The starting design is a nanobody set against an anti-anti-sigma factor from Azoarcus.

Target sequence: MSHPADTDQPDAEDRLRVALTGDVDIYAAETLKAQLLDQLLRTRVLELDLAEVSLIDTAGMQILVLLKRTAEREGRELRLSQHSATAAEAIQFLGLGPFFGDPLPIQPQWT

Starting nanobody: QVQLQESGGGLVQAGGSLRLSCAASGNTYGINVMGWYRQAPGKEREFVAAINRGGITFYADSVKGRFTISRDNAKNTVYLQMNSLKPEDTAVYYCASFPPLYWGQGTQVTVSS

Modelled complex:
């Protein structure tokens, strides 16, 4: 159903799912930063599928933090999902589980 | 296999400074990120600071502006300069490396009021 004078497409512009693949590091991060910020600002919810992520370093994690902070400022939502073991470990290693708030598939080995 | 050796812990008065070091040895080729965690008595271990091989740093909000992490890649050594220390900074400080995740044995930092 369309609204010619008040067009609202919540399903198409409400949620966008993007898969990240491979190494999310300093070389990939600049390209992904531009792409993901643009996609974030075009949707209410951006979901990043992390199943195929083989590495996230501090540079890559800074991009994800930037996205989360930008989403909060702009009244949008960032969700991280399907975490590979390495992606989950990187988030836990940097103490960012509570900051992102998404469920993680593994627990840190402290004891 | 990676071995992490911390040093530089001790007793310091509030407002003082302390510098921690952590040297990595063994099979260090794959290490990208090194950093520091701390654990106070009765509390969970918490992230403090991390740095990647390219020098990109990350800090917990509670230490930002007071602590500085740095790295000497040739020595596989990371440093934590801790300034303006407070009693709540009292903890065992653990060095960590990633990937894969390895932990050091910890060094005690005690900040007296």
């Amino acid at each position: 159903m369309s609204h010619p004078a008040d067009t609202d497409q919540p399903d198409a512009e409400d949620r966008l799912r993007v898969a990240l693949t491979g190494d999310v590091d300093i070389y990939a991060a600049e390209t992904l930063k531009a792409q993901l910020l643009d996609q974030l600002l075009r949707t209410r919810v951006l979901e990043l599928d992390l199943a195929e992520v083989s590495l996230i370093d501090t540079a890559g994690m800074q991009i994800l933090v930037l996205l989360k902070r930008t989403a909060e400022r702009e009244g949008r939502e960032l969700r991280l999902s399907q975490h590979s073991a390495t992606a989950a470990e990187a988030i836990q290693f940097l103490g960012l589980g509570p900051f992102f708030g998404d469920p993680l598939p593994i627990q840190p080995q402290w004891t | 296999q990676v071995q992490l050796q911390e040093s530089g812990g001790g007793l310091v008065q509030a407002g003082g400074s302390l510098r921690l070091s952590c040297a990595a040895s063994g099979n260090t080729y794959g290490i990208n990120v090194m950093g520091w965690y701390r654990q106070a008595p009765g509390k969970e271990r918490e992230f403090v600071a991390a740095i990647n091989r390219g020098g990109i740093t990350f800090y917990a909000d509670s230490v930002k502006g007071r602590f500085t992490i740095s790295r000497d890649n040739a020595k596989n050594t990371v440093y934590l300069q801790m300034n303006s220390l407070k009693p709540e900074d009292t903890a065992v400080y653990y060095c960590a490396s990633f990937p894969p995740l390895y932990w050091g044995q910890g060094t005690q930092v005690t900040v007296s009021s």

Residues are numbered sequentially along each chain, not by an antibody scheme. All structures and effects here are model predictions, plausible but unverified.

The binder's Val33, Tyr37, Ala96, Phe98 and Leu101 surround the target's Phe93. Its CDR2 loop lies against target Thr58 and Gln62, while framework residues, including Phe47 and Trp103, meet target Leu94 and Trp110. Each step mutates the parent sequence, the best design so far, and only improvements are carried forward.

## Step 1: position 101

Were the binder to carry Leu101→Trp in CDR3, how would it fare?

Result: Likely on par with the parent sequence. Leucine touches target Phe93; tryptophan also reaches Gln92, Gln109 and Trp110, with no evident benefit.

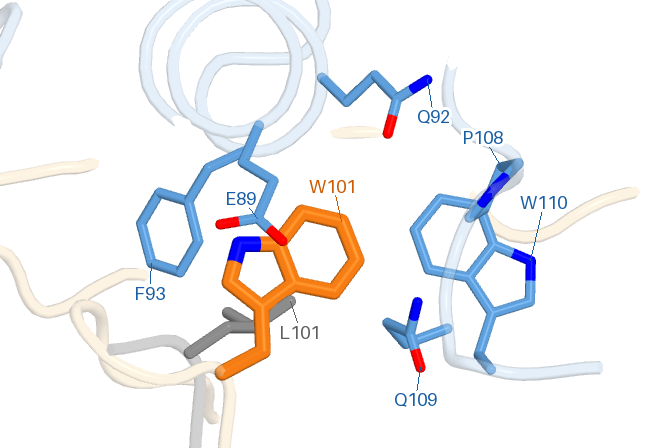
Leu101→Trp near target Phe93 and Trp110, with the old side chain gray, the new one orange and target residues blue. Here and below, any dashes link polar atoms that lie close in one sampled model; some don't hold up in repeat predictions, and the text doesn't count them.

## Step 2: position 99

Would you expect Pro99→Ile in CDR3 to destabilise the complex?

Result: Yes, severely, in the prediction. Proline rests on target Leu55, whereas the variant cannot be placed reliably. Proline's rigid ring may hold this short loop in shape.

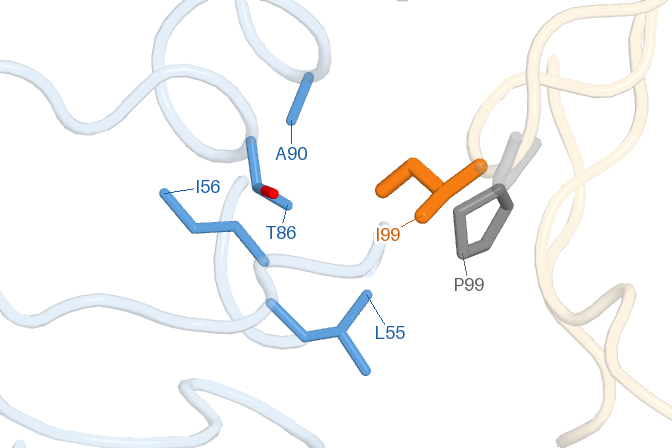
Pro99→Ile overlaid on the earlier pose, near target Leu55 and Ile56.

## Step 3: position 33

Keep, cut or indifferent: Val33→Met in CDR1?

Result: Keep; predicted binding improves greatly, giving a new parent sequence. Methionine retains valine's contacts with target Asp57 and Phe93 and adds Thr58 and Leu94. Its long, flexible, nonpolar side chain probably fills space that valine leaves empty.

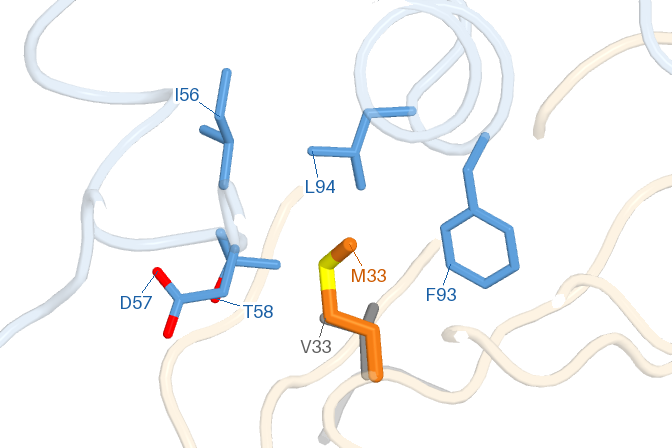
Val33→Met with target Asp57, Thr58, Phe93 and Leu94.

## Step 4: position 52

Does Asn52→Gly in CDR2 make the binder stickier?

Result: Yes, it is predicted to, and it is carried forward. Asparagine hydrogen-bonds to target Asp57 and Thr58; glycine only grazes Thr58. Binder Thr57 also loses its backbone bond to target Gln62, but binder Ile56 and Phe58 now reach target Gln62 and Met61, respectively. Removing the side chain may let the loop settle better.

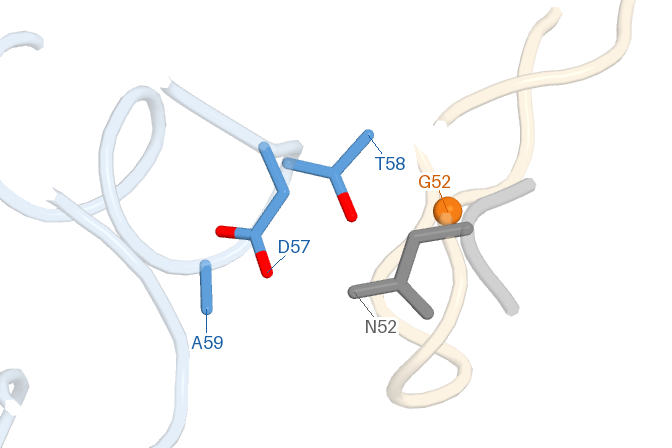
Asn52→Gly beside target Asp57, Thr58 and Ala59.

## Step 5: position 101

How would Leu101→Trp fare in this parent sequence?

Result: Probably about the same. The larger ring adds target Gln92 to leucine's contact with Phe93, which apparently matters little.

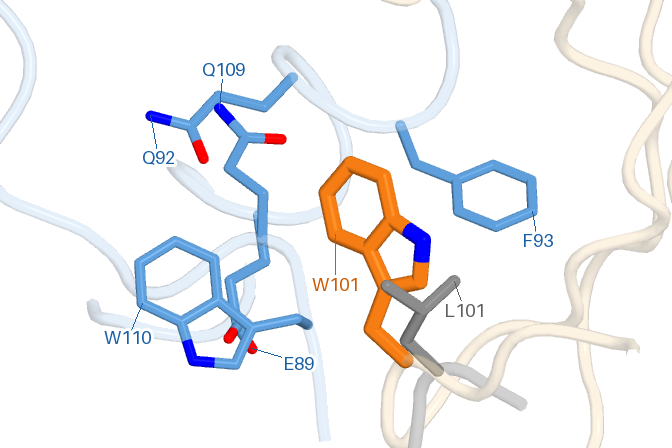
Leu101→Trp near target Gln92 and Phe93.

## Step 6: position 101

Would Leu101→Phe destabilise the complex?

Result: No, stability likely stays the same. Phenylalanine keeps target Phe93 and gains Trp110, yet pairing aromatic rings here brings no apparent advantage.

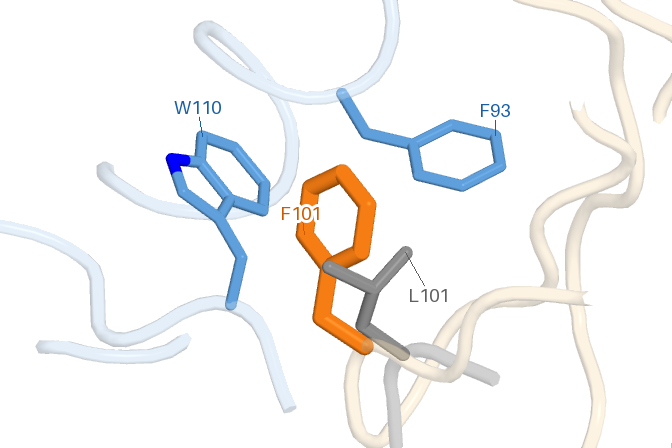
Leu101→Phe with target Phe93 and Trp110.

## Step 7: position 56

What is the call on Ile56→Thr in CDR2?

Result: Cut; modelled binding worsens. Threonine still touches target Thr58 and Gln62, but loses Ala59 and the backbone hydrogen bond to Thr58. Being smaller and more polar, it probably covers this helix less well.

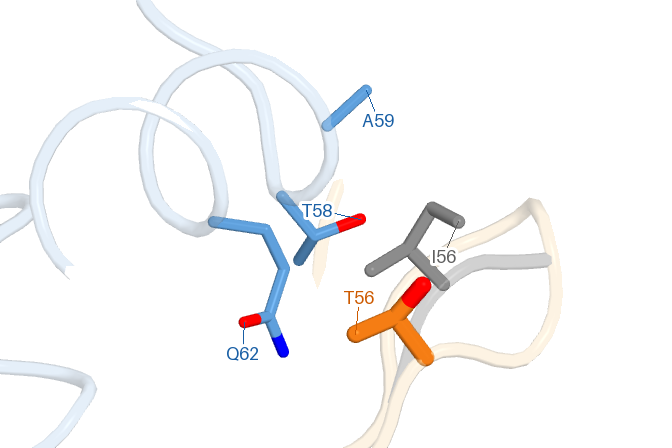
Ile56→Thr against target Thr58, Ala59 and Gln62.

## Step 8: position 32

Is the binder stickier with Asn32→Arg in CDR1?

Result: Yes, in the model, and this becomes the parent sequence. Asparagine touches target Asp57 and hydrogen-bonds to the target's Ile56 backbone. Arginine instead lies against Leu55 and forms a salt bridge with Asp23, so its reach and positive charge seem suited to this acidic loop. Binder Pro99 regains target Leu55, though binder Ile56 loses its backbone bond to target Thr58.

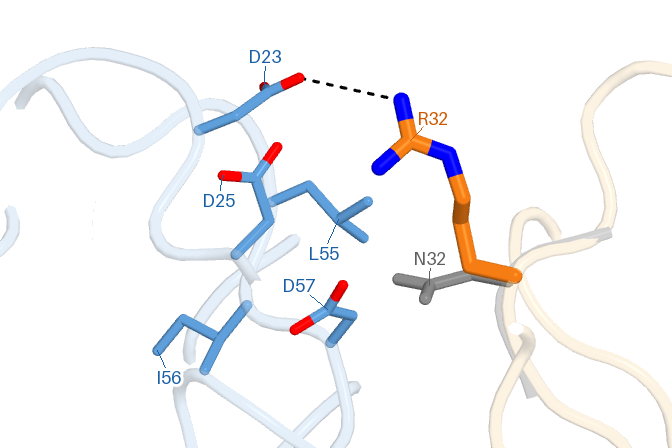
Asn32→Arg near target Asp23, Leu55 and Asp57.

## Step 9: position 96

With Ala96→Ile in CDR3, how would the binder compare?

Result: Likely level with the parent sequence. Isoleucine keeps target Phe93 and adds Trp110, but binder Tyr37 stops packing against Phe93. Gains and losses may cancel.

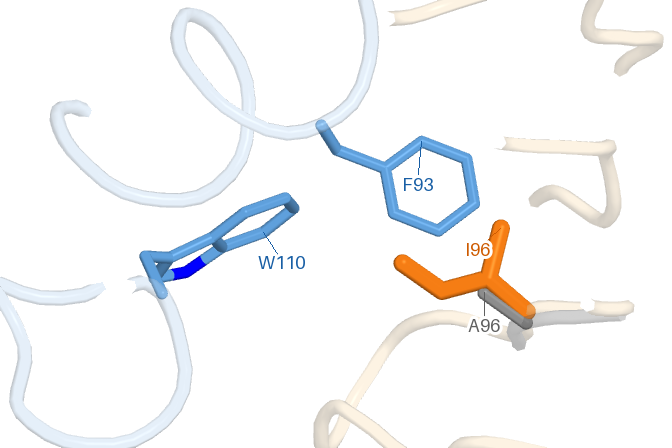
Ala96→Ile with target Phe93 and Trp110.

## Step 10: position 101

Would you expect Leu101→Trp to destabilise the present complex?

Result: No, little change is expected. Leucine now touches both target Phe93 and Trp110, and tryptophan merely extends that to Gln92.

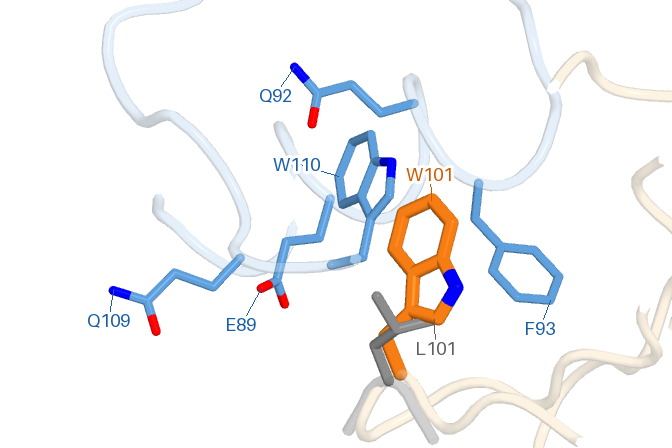
Leu101→Trp near target Gln92, Phe93 and Trp110.

## Step 11: position 101

Keep, cut or indifferent: Leu101→Val?

Result: Indifferent; predicted binding is flat. The shorter valine loses target Trp110 and scarcely reaches Phe93, suggesting that this position contributes little.

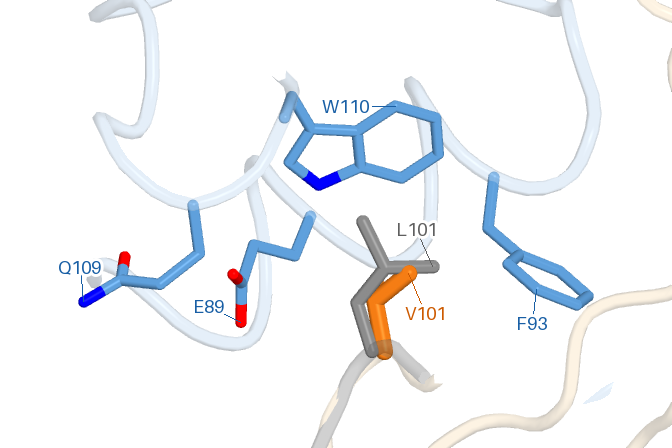
Leu101→Val near target Phe93 and Trp110.

## Step 12: position 50

Does Ala50→Ile in CDR2 make the binder stickier?

Result: No, it is predicted to be far less sticky. Alanine only brushes target Phe93 and Leu94; isoleucine presses against both, and binder Phe47 loses target Gly95. The branched side chain probably crowds a tight space, which a new salt bridge from binder Arg32 to target Asp25 does not offset.

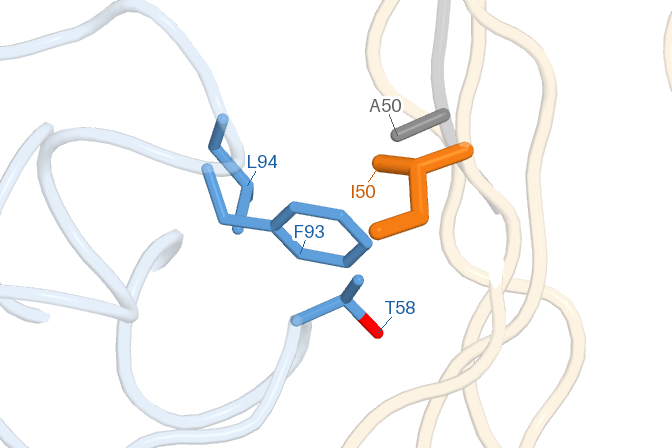
Ala50→Ile facing target Thr58, Phe93 and Leu94.

## Step 13: position 58

Were CDR2 to carry Phe58→Tyr, how would the binder fare?

Result: Likely worse than the parent sequence. Phenylalanine sits among target Thr58, Met61, Gln62, Leu94 and Leu96. Tyrosine keeps most of that packing and hydrogen-bonds to the Thr58 and Gln62 backbone. The contacts do not explain the decline, though burying a hydroxyl here may be costly.

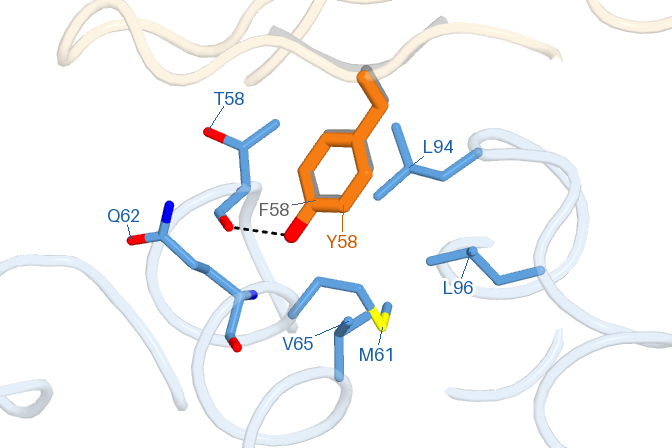
Phe58→Tyr among target Thr58, Met61, Gln62, Leu94 and Leu96.

## Step 14: position 98

Would Phe98→His in CDR3 destabilise the complex?

Result: No, stability likely holds. Histidine loses target Thr86 but keeps Glu89, Ala90 and Phe93, so a smaller, more polar ring seems adequate on this helix.

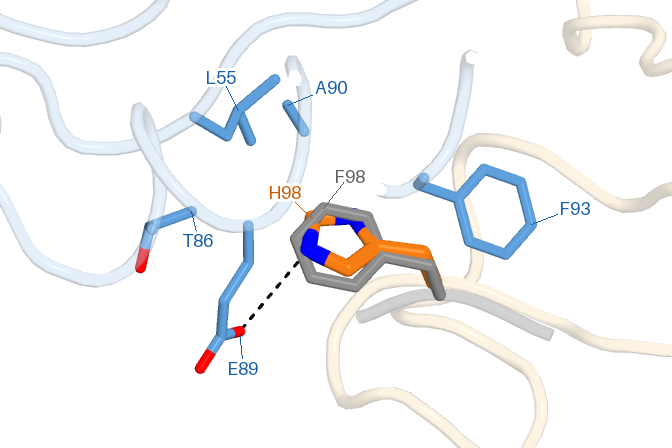
Phe98→His against target Thr86, Glu89, Ala90 and Phe93.

## Step 15: position 32

What is the call on Arg32→Phe?

Result: Cut; computed binding worsens. Phenylalanine touches target Leu55 and Asp57 but cannot form the salt bridge with Asp23, and binder Pro99 loses target Leu55. This suggests that arginine's charge matters beyond its bulk.

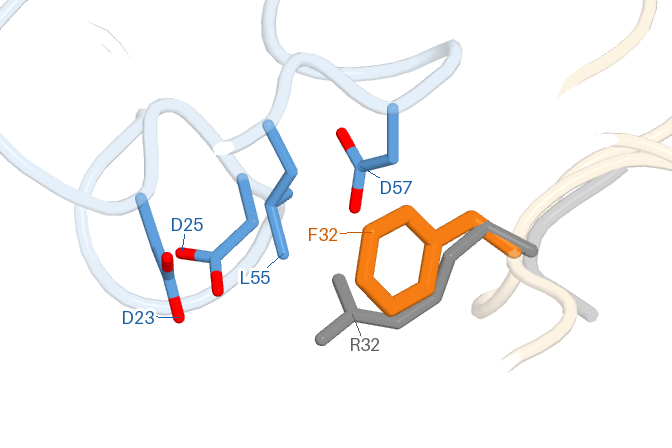
Arg32→Phe near target Asp23, Leu55 and Asp57.

## Step 16: position 101

Is the binder stickier with Leu101→Ile?

Result: No, about equally sticky in the model. Isoleucine touches the same target Phe93 and Trp110, as befits so similar a side chain.

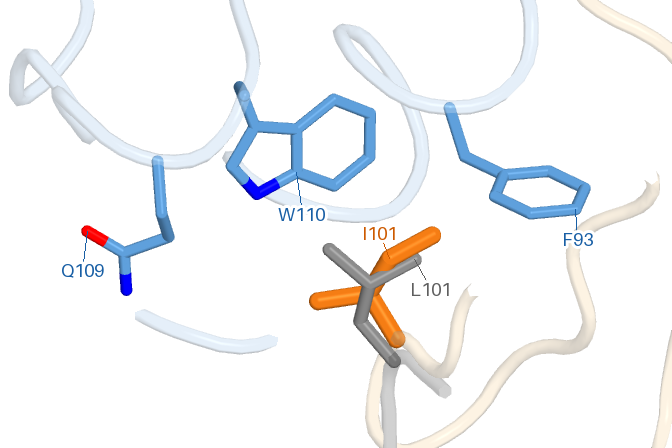
Leu101→Ile with target Phe93 and Trp110.

## Step 17: position 98

How would the binder fare with Phe98→Lys?

Result: Likely far worse than the parent sequence. Lysine touches target Glu89, without a salt bridge, and Phe93, but loses Thr86 and Ala90. Since histidine is tolerated, the problem is probably the missing flat ring or an unpaired charge.

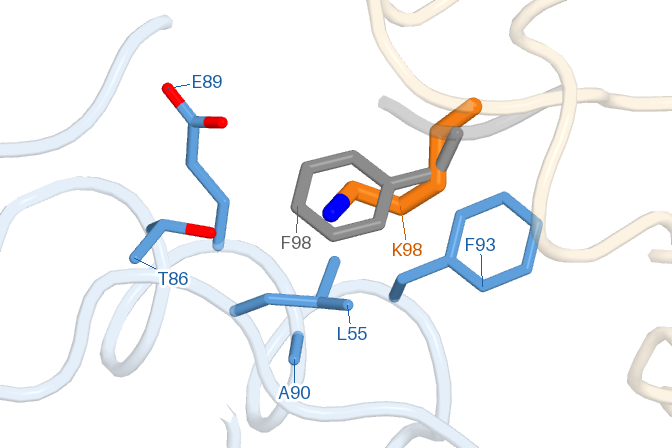
Phe98→Lys near target Glu89, Ala90 and Phe93.

## Step 18: position 58

Would you expect Phe58→Arg to destabilise the complex?

Result: No, stability likely stays the same. Arginine gives up most of phenylalanine's packing, keeping target Leu96, and hydrogen-bonds to the Leu94 backbone. Its flexibility may let it place a polar tip where rigid tyrosine cannot.

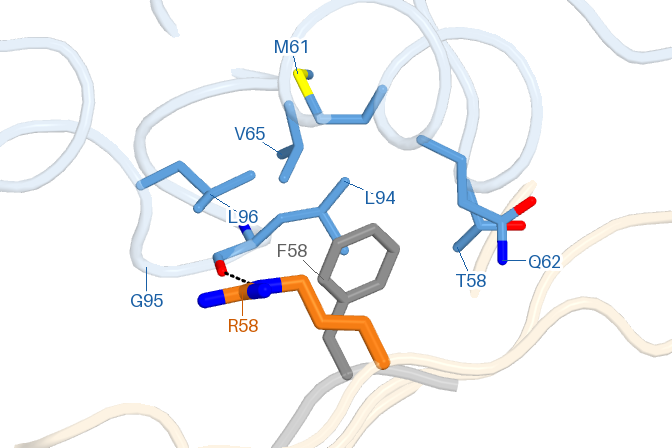
Phe58→Arg near target Met61, Leu94 and Leu96.

## The resulting design

The best design combines Val33→Met, Asn52→Gly and Asn32→Arg. It is predicted to bind far better than the start, with a confidently modelled interface.

Final sequence: QVQLQESGGGLVQAGGSLRLSCAASGNTYGIRMMGWYRQAPGKEREFVAAIGRGGITFYADSVKGRFTISRDNAKNTVYLQMNSLKPEDTAVYYCASFPPLYWGQGTQVTVSS

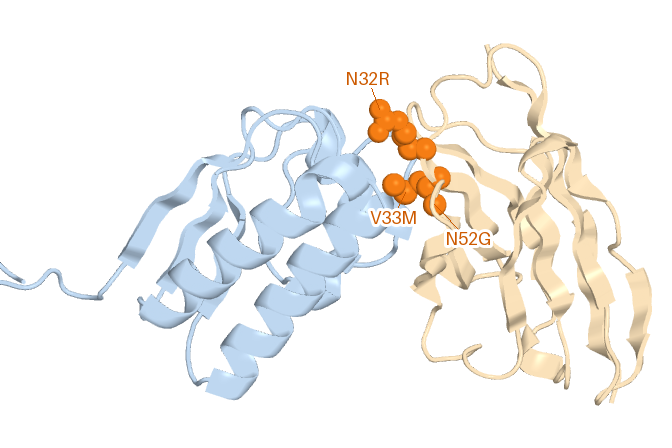
The whole final complex, target pale blue and binder pale orange, with side chains that differ from the start as orange spheres.

## What this target wants

The predictions favor nonpolar cover for target Phe93 and Leu94, with a long, flexible methionine at binder position 33 and a small alanine at 50. Binder Tyr37, Phe47 and Trp103, never varied, extend that cover to target Trp110. Near target Asp23, they favor a positive arginine at binder position 32.

Along the target's Thr58–Gln62 helix, they favor glycine at binder position 52, hydrophobic isoleucine at 56, and phenylalanine or arginine at 58. In CDR3, they favor a ring at 98 and proline at 99, while 96 and 101 tolerate the nonpolar swaps tried without gaining from them.

The choices to avoid are isoleucine at binder position 50 or 99 and lysine at 98, followed by phenylalanine at 32, threonine at 56 and tyrosine at 58. Extra contacts or hydrogen bonds alone do not reliably improve predicted binding.